Interviewer: A phenylalanine on a helix stands out in this site on BtrW, a serine/threonine-protein kinase from Alphaproteobacteria.

The target sequence is: MADSIRLDCIATESDVRDLLIDLRARLLAATLSVEDCGTIEIALAEALNNIVEHAFPSDAPGRIALRLHLSPARLRCELRDQGTALPGLAPPDSSLPELTGPPETLPEGGFGWSLIRTLTERLHYERHDGENRLTLEFNLRPS

The starting antibody Fv is: VH: QVQLVQSGAEVKKPGASVKVSCKAFGYTFTNYYIHWVRQAPGQGLEWVGWINSISGFANYAQKFQGRVTMTRDTSISTAYMELSRLRSDDTAVYYCARLDKKRTSLDIWGQGTMVTVSS VL: DIQMTQSPSSVSASVGDRVTIACRASESIKNNLNWYQQRPGKAPQLLIYAASNLHSGVPSRFSGSGSGTDFTLTINSLQPEDFATYYCQQFDPLKSTFGGGTKLEIK

The two are predicted to dock like this:
Amino acid sequence: MADSIRLDCIATESDVRDLLIDLRARLLAATLSVEDCGTIEIALAEALNNIVEHAFPSDAPGRIALRLHLSPARLRCELRDQGTALPGLAPPDSSLPELTGPPETLPEGGFGWSLIRTLTERLHYERHDGENRLTLEFNLRPS
Amino acid sequence: QVQLVQSGAEVKKPGASVKVSCKAFGYTFTNYYIHWVRQAPGQGLEWVGWINSISGFANYAQKFQGRVTMTRDTSISTAYMELSRLRSDDTAVYYCARLDKKRTSLDIWGQGTMVTVSS
Amino acid sequence: DIQMTQSPSSVSASVGDRVTIACRASESIKNNLNWYQQRPGKAPQLLIYAASNLHSGVPSRFSGSGSGTDFTLTINSLQPEDFATYYCQQFDPLKSTFGGGTKLEIK
Repeated sequence: MADSIRLDCIATESDVRDLLIDLRARLLAATLSVEDCGTIEIALAEALNNIVEHAFPSDAPGRIALRLHLSPARLRCELRDQGTALPGLAPPDSSLPELTGPPETLPEGGFGWSLIRTLTERLHYERHDGENRLTLEFNLRPS
Repeated sequence: QVQLVQSGAEVKKPGASVKVSCKAFGYTFTNYYIHWVRQAPGQGLEWVGWINSISGFANYAQKFQGRVTMTRDTSISTAYMELSRLRSDDTAVYYCARLDKKRTSLDIWGQGTMVTVSS
Repeated sequence: DIQMTQSPSSVSASVGDRVTIACRASESIKNNLNWYQQRPGKAPQLLIYAASNLHSGVPSRFSGSGSGTDFTLTINSLQPEDFATYYCQQFDPLKSTFGGGTKLEIK
């Protein structure tokens, strides 16, 4: 039985913060270690902040849906929004030089995406029917 | 104005601990990482680690594992670095700095806190 | 850990000179390199990010170049206020290291 945990918020800094507080409570209640909770929270915070910063106009923020699928060894997280697609339809690849242009053309969230990639076992983005879906997978330590 | 203001100088004996504070002004503290960097007299910059201000998750340079603890109090927009089991080669200026996530750089620095360890 | 080697460790130059400072990473860091200026008795200040981009308010006489393992900071037409120590920094999200620094002395 793979139960899912569902969290939703409006794409604002304050609502994302509240979602992350709720997320931590849910993960601890599911008996994840403090270390795993920290890793997951950090990666999801960066992913959620990217949506807040780039997916919607600041005066018309949309909704963010988060689904968690927990198994004994893995956590799969799915983030969905109907905002603007990621540039290039993929998370930035921090392993390649990207810039020869003016500073305003730098990829957004370079540190954040590098941290997400380092903290996750798998990271996948898709865009379909006006919806962004970002999947983050984490290996869990035995409790 | 955006700034980081650190606690005052400390004089400690070997074996003691020190806790340095770094208070943020003029920006939303929980949206940024705080890095800690130290500089021994006449020496270069040495990265100590960072803390994520909203989650409290911290990451330390290997050299400091087991001796450093980074914490924060979001209600007063303040980050802390505590270094234990001090020895004379921990004498340094300790800086906090804010990470600009978009540019992956330390764009705002505190004024530094001198920690002197002597017997 | 990634090691950052700066050269020279110090340089003495006159106002108006062109000065070049090198930074070498022990493995490729792509363009994830920053430069900082530290004047005597002051905190460091960000000068250049992502190898070549000037931070807001930095004079155009400063420039950075390079990618991969070899990076340079160049100061064209050196000014008296450029007396400082310069540090490069690689920025891996879990591990960051600074170069040893280059002290620039103005004659």

How does the antibody meet that ring?

Designer: The structures and binding effects here are all computed, not measured. Numbering runs sequentially along each chain; antibody residues are marked VH or VL, and the rest are the target's. The ring is Phe111, surrounded by VH Tyr33, VH Leu99, VH Thr104, VL Phe91 and VL Pro93. Nearby, Glu46 forms a hydrogen bond with VH Tyr33 and a salt bridge with VH Lys101. This design is our baseline until a mutant outranks it.

Interviewer: True or false: VL L94I makes the antibody a weaker binder.

Designer: False; predicted binding barely shifts. In CDR-L3, the leucine rests against Leu115 and Thr118, while isoleucine keeps only Thr118. VL Pro93 also loses Phe111, and VH Thr104 picks up Leu96. These changes may roughly cancel, and the baseline stays.

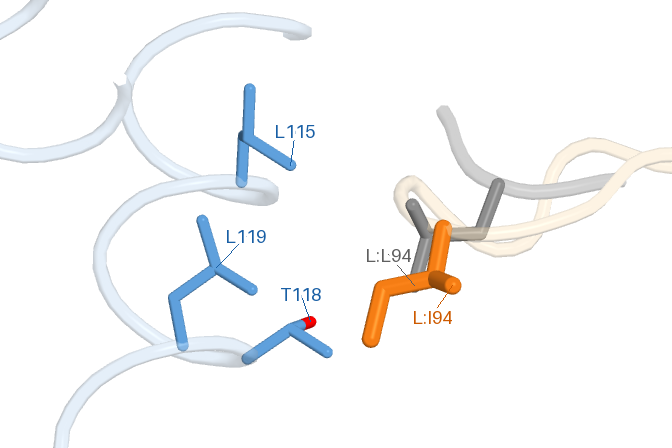
VL L94I beside Leu115, Thr118 and Leu119, with the old side chain gray, the new one orange and target residues blue. Only one of the repeated predictions is pictured each time, with dashes for its possible hydrogen bonds; the discussion ignores those that don't recur across predictions.

Interviewer: Does binding rise after VL P93Q?

Designer: No, it is predicted to fall. This CDR-L3 proline nestles against Phe111, Ser114 and Leu115, and the glutamine mutant cannot be placed reliably. A compact ring that restrains the loop probably suits this largely nonpolar patch better than a flexible amide. Proline stays.

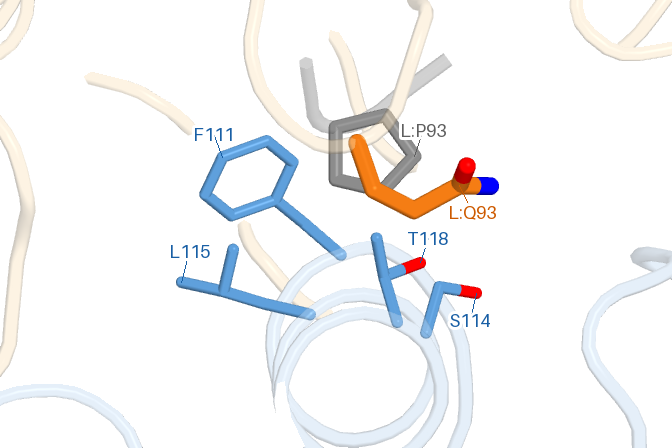
VL P93Q with Phe111, Ser114, Leu115 and Thr118.

Interviewer: What happens to binding when the antibody carries VH W50Y/VL N53H?

Designer: Predicted binding deteriorates sharply. In the baseline, VH Trp50 of CDR-H2 lies against Leu115, while VL Asn53 of CDR-L2 just grazes Pro103 and Leu106. The mutant has no dependable bound structure and is dropped. I suspect the loss of tryptophan's broad ring, but the pair cannot separate the two edits.

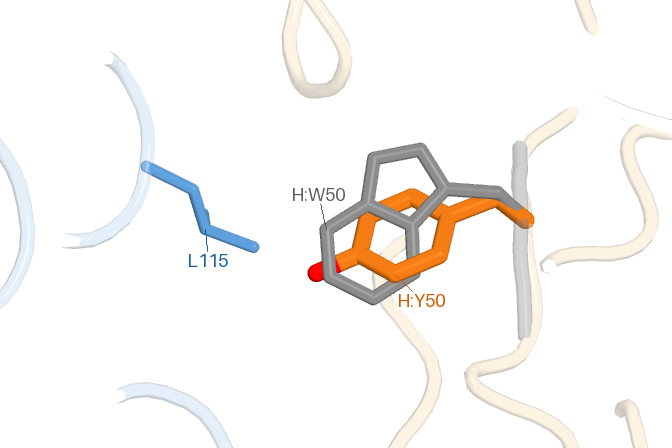
VH W50Y near Leu115, overlaid on the baseline pose.

Interviewer: Does VH F57Q/K101H impair binding?

Designer: Yes, modelled binding is severely impaired. VH Phe57 in CDR-H2 contacts Ile42. VH Lys101 in CDR-H3 pairs with Glu46, and its backbone hydrogen-bonds to that of Phe111. The mutant's placement is uncertain, but it gives up both a hydrophobic ring and a dependable positive charge, and either could matter. Neither edit is kept.

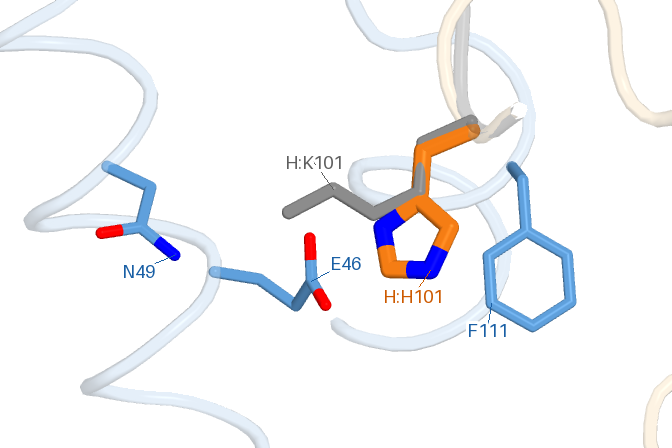
VH K101H on the baseline pose, with Glu46, Asn49 and Phe111.

Interviewer: Does VH K101A alone leave affinity intact?

Designer: No, computed affinity drops steeply, and no trustworthy pose emerges. Alanine could in principle keep the backbone hydrogen bond, but it cannot make the salt bridge to Glu46. That points to the long, charged side chain as the important part, and lysine remains.

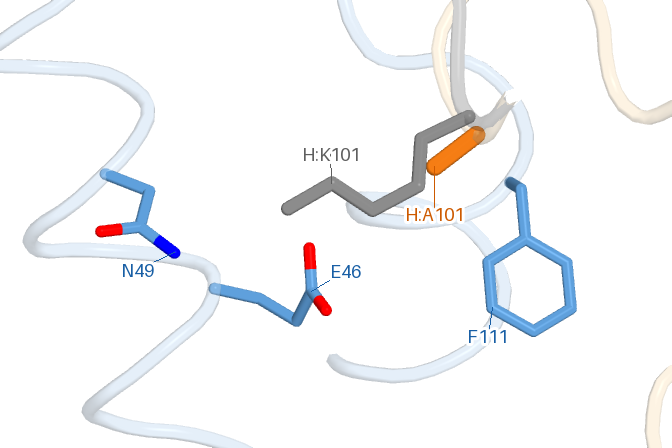
VH K101A on the baseline pose, with Glu46, Asn49 and Phe111.

Interviewer: True or false: VH S55R/VL N53L weakens binding.

Designer: False; expected binding hardly moves, although the pose shifts. VH Ser55 in CDR-H2 has no lasting partner, whereas arginine reaches Leu20. VL Leu53 trades faint contacts with Pro103 and Leu106 for equally faint ones with Pro97 and Leu99. An added contact need not bring a net benefit, and the baseline holds.

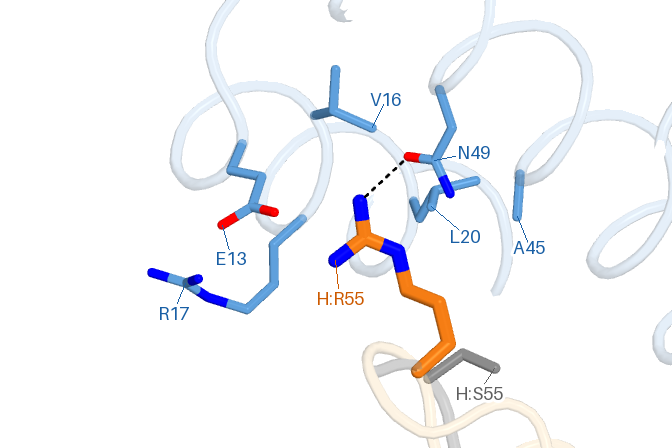
VH S55R near Val16, Arg17 and Leu20, with the old binder overlaid on the new pose.

Interviewer: Does binding rise after VL K30R/N32Y?

Designer: No, it falls in the prediction. In CDR-L1, VL Lys30 lies along Ser94 and Ser95 and hydrogen-bonds to the Ser94 backbone, while VL Asn32 makes no consistent contact. Two bulkier side chains may crowd this stretch, though without a reliable pose that is a guess. Both edits are set aside.

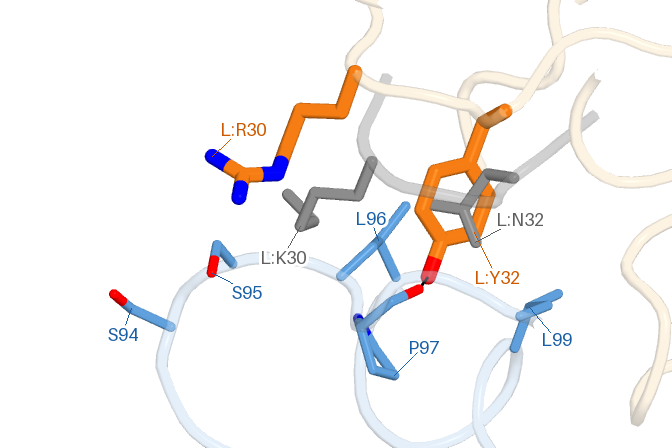
VL K30R/N32Y with Ser94, Ser95, Leu96, Pro97 and Leu99.

Interviewer: What happens with VH I54A/VL P93L?

Designer: Binding is expected to deteriorate greatly, and the mutant finds no convincing position. VH Ile54 in CDR-H2 only brushes Arg17, whereas VL Pro93 sits against Phe111, Ser114 and Leu115. The glutamine result makes losing proline the likelier cause, though the alanine may contribute. The baseline is unchanged.

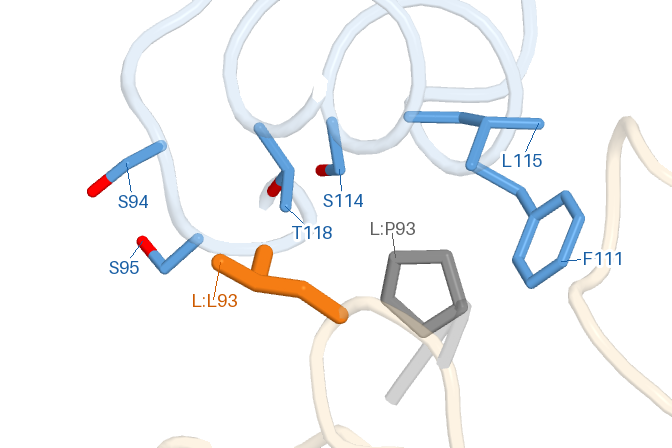
VL P93L with Ser94, Phe111, Ser114 and Leu115.

Interviewer: Does VL N53E impair binding?

Designer: No; predicted binding is left intact. Glutamate skims Leu99 in place of Pro103 and Leu106, and VL Lys30 gains a hydrogen bond to Ser94. This position seems too peripheral for the charge to matter much. The edit is not carried forward.

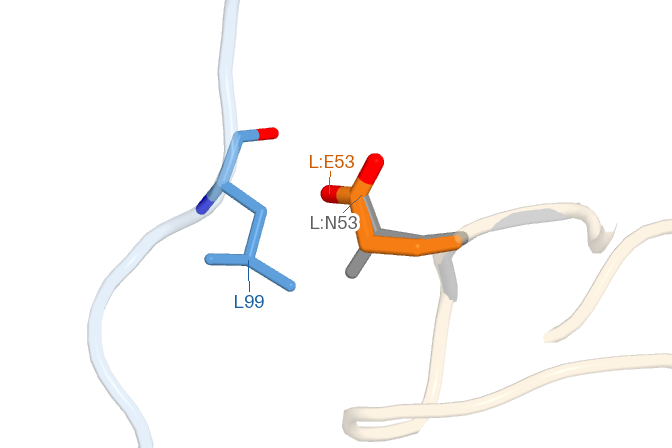
VL N53E near Leu99, with the old binder overlaid on the new pose.

Interviewer: Does VH L99Y/VL F91W leave affinity intact?

Designer: No, modelled affinity plunges. VH Leu99 in CDR-H3 and VL Phe91 in CDR-L3 both press against Phe111. Each replacement is larger and adds a polar group, so together they may leave too little room for the target's ring. The mutant's pose is too uncertain to confirm this, and both edits are discarded.

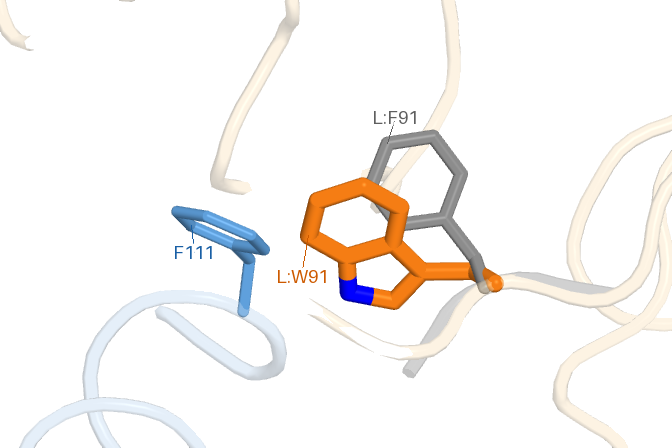
VL F91W beside Phe111, overlaid on the baseline pose.

Interviewer: True or false: VH W50F makes a weaker binder.

Designer: True, it is predicted to be far weaker, with no dependable pose. Phenylalanine is still aromatic and hydrophobic, so those properties alone seem insufficient beside Leu115. Tryptophan's size may be needed to cover that residue or brace neighbouring loops, which also fits the tyrosine mutant. Tryptophan stays.

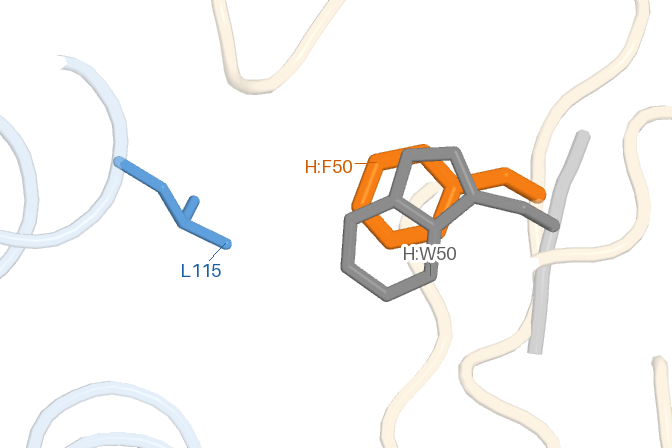
VH W50F beside Leu115.

Interviewer: Does binding rise after VL P93F/L94Q?

Designer: No, computed binding falls a long way. The original pair covers Phe111, Ser114, Leu115 and Thr118; the mutant's contacts cannot be read reliably. Every mutant lacking this proline has fared worse, suggesting that its shape matters, though a polar glutamine next door may add to the cost. Neither edit is retained.

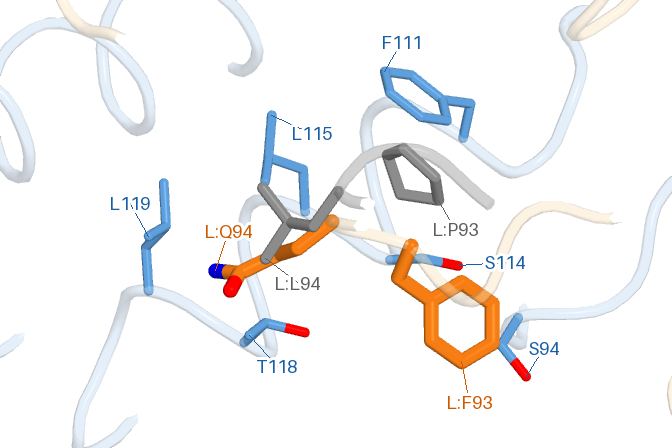
VL P93F/L94Q with Phe111, Ser114, Leu115 and Thr118.

Interviewer: What happens when the antibody carries VH I54L/S55N?

Designer: Predicted binding stays about level. VH Leu54 settles against Arg17, which isoleucine only brushes, and VH Asn55 comes just within reach of Glu41, Ile42 and Ala45. These modest contacts apparently add little, so the baseline stands.

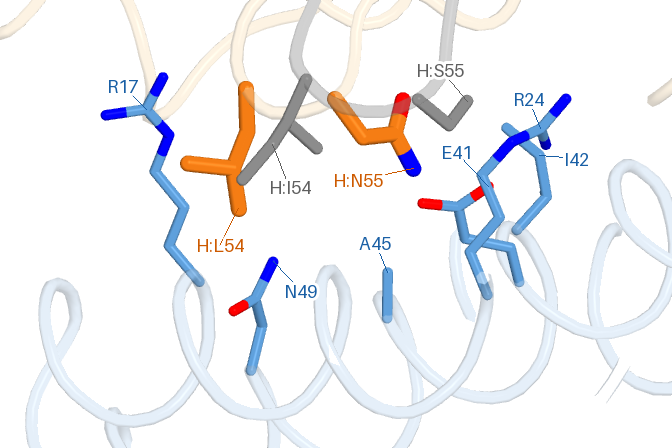
VH I54L/S55N with Arg17, Glu41, Ile42 and Ala45.

Interviewer: Does VH F57L impair binding?

Designer: No, it improves modelled binding. Leucine keeps the Ile42 contact and adds Glu41. Elsewhere, VL Asn32 gains a hydrogen bond to the Leu96 backbone, and VL Asn53 meets Leu99. A branched hydrophobic side chain may fit this helix better than a flat ring, letting the antibody seat differently. This mutant becomes the baseline.

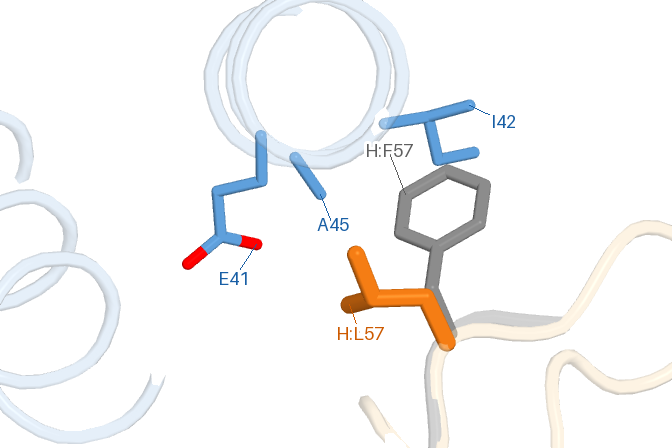
VH F57L with Glu41, Ile42 and Ala45, the old binder overlaid on the new pose.

Interviewer: Does VH N31R/VL F91L leave that baseline's affinity intact?

Designer: No, predicted affinity actually increases. In CDR-H1, VH Asn31 grazes Glu13, while the arginine finds no regular partner. VL Leu91 keeps the Phe111 contact, VH Tyr33 gains Leu115 relative to this baseline, and VL Asn53 loses Leu99. A smaller neighbour may accommodate Phe111 better, but the contacts do not clearly explain the gain. Both edits join the baseline.

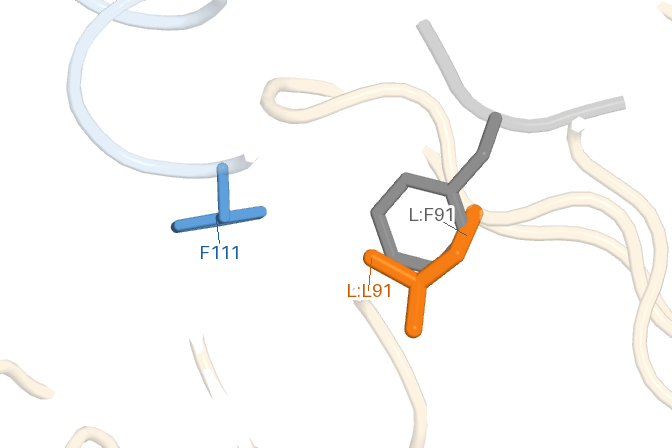
VL F91L beside Phe111.

Interviewer: True or false: adding VH I54F/K102E weakens binding.

Designer: False, binding is predicted to strengthen. In this baseline VH Ile54 contacts Glu13; phenylalanine spreads across Glu13, Val16, Arg17 and Asn49, with a backbone hydrogen bond to Arg17. In CDR-H3, VH Lys102 lies against Glu108, whereas glutamate only skims Pro107 and Gly110. VH Arg31 also gains contact with Glu53, and VH Tyr33 with Glu46. The ring's wider coverage is a plausible cause, but neither edit is tested alone. Both are kept.

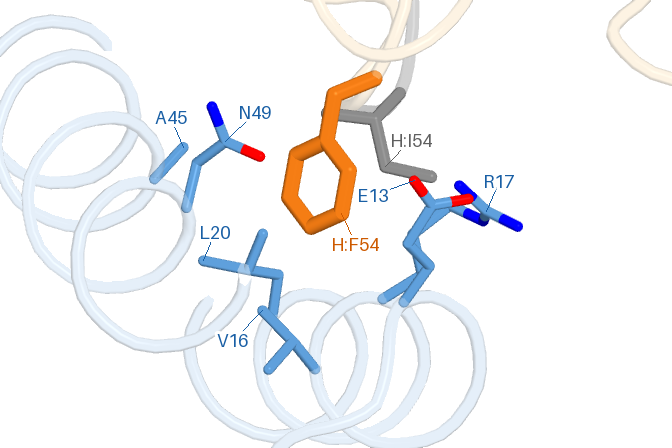
VH I54F with Glu13, Val16, Arg17 and Asn49.

Interviewer: Which design ranks highest overall?

Designer: The one carrying VH N31R/I54F/F57L/K102E and VL F91L. Its predicted binding is far better than the start's, and its interface is modelled with confidence.

Its sequence is: VH: QVQLVQSGAEVKKPGASVKVSCKAFGYTFTRYYIHWVRQAPGQGLEWVGWINSFSGLANYAQKFQGRVTMTRDTSISTAYMELSRLRSDDTAVYYCARLDKERTSLDIWGQGTMVTVSS VL: DIQMTQSPSSVSASVGDRVTIACRASESIKNNLNWYQQRPGKAPQLLIYAASNLHSGVPSRFSGSGSGTDFTLTINSLQPEDFATYYCQQLDPLKSTFGGGTKLEIK

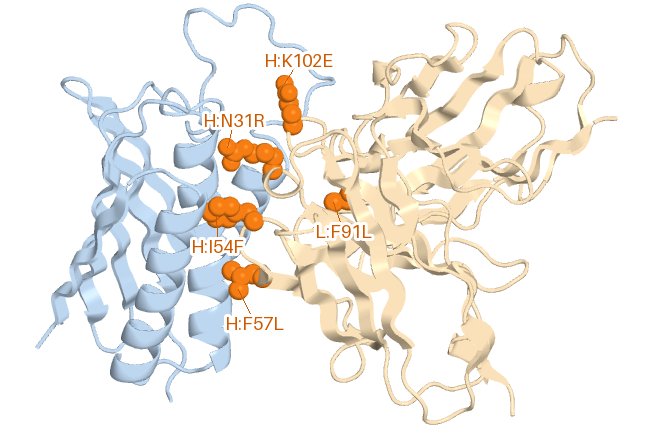
The final complex, with the target pale blue, the binder pale orange and side chains that differ from the start as orange spheres.

Interviewer: What does this target want from a binder?

Designer: The predictions favor a close hydrophobic fit around Phe111 and Leu115, built from VH Tyr33, VH Trp50, VH Leu99 and VL Pro93, with leucine or isoleucine at VL 94. Polar contacts secure it: VH Thr104 hydrogen-bonds to the Phe111 backbone, VH Tyr33 to Glu46, and VH Lys101 bridges Glu46 and Glu53 in the final model.

Along the neighbouring helices, they favor leucine at VH 57 against Glu41 and Ile42. The best design also lays VH Phe54 across Val16 and Arg17, while VH Thr30 and VH Arg31 engage Glu13 through a hydrogen bond and a salt bridge. Support for VH Phe54, VH Arg31, VH Glu102 and VL Leu91 comes only from paired edits, and VH 55 and VL 53 appear fairly tolerant.

The predictions argue against shrinking VH Trp50, removing the charge of VH Lys101, replacing VL Pro93, or enlarging VL 30 and VL 32 together. Around Phe111, they likewise disfavor placing bulky aromatics at both VH 99 and VL 91.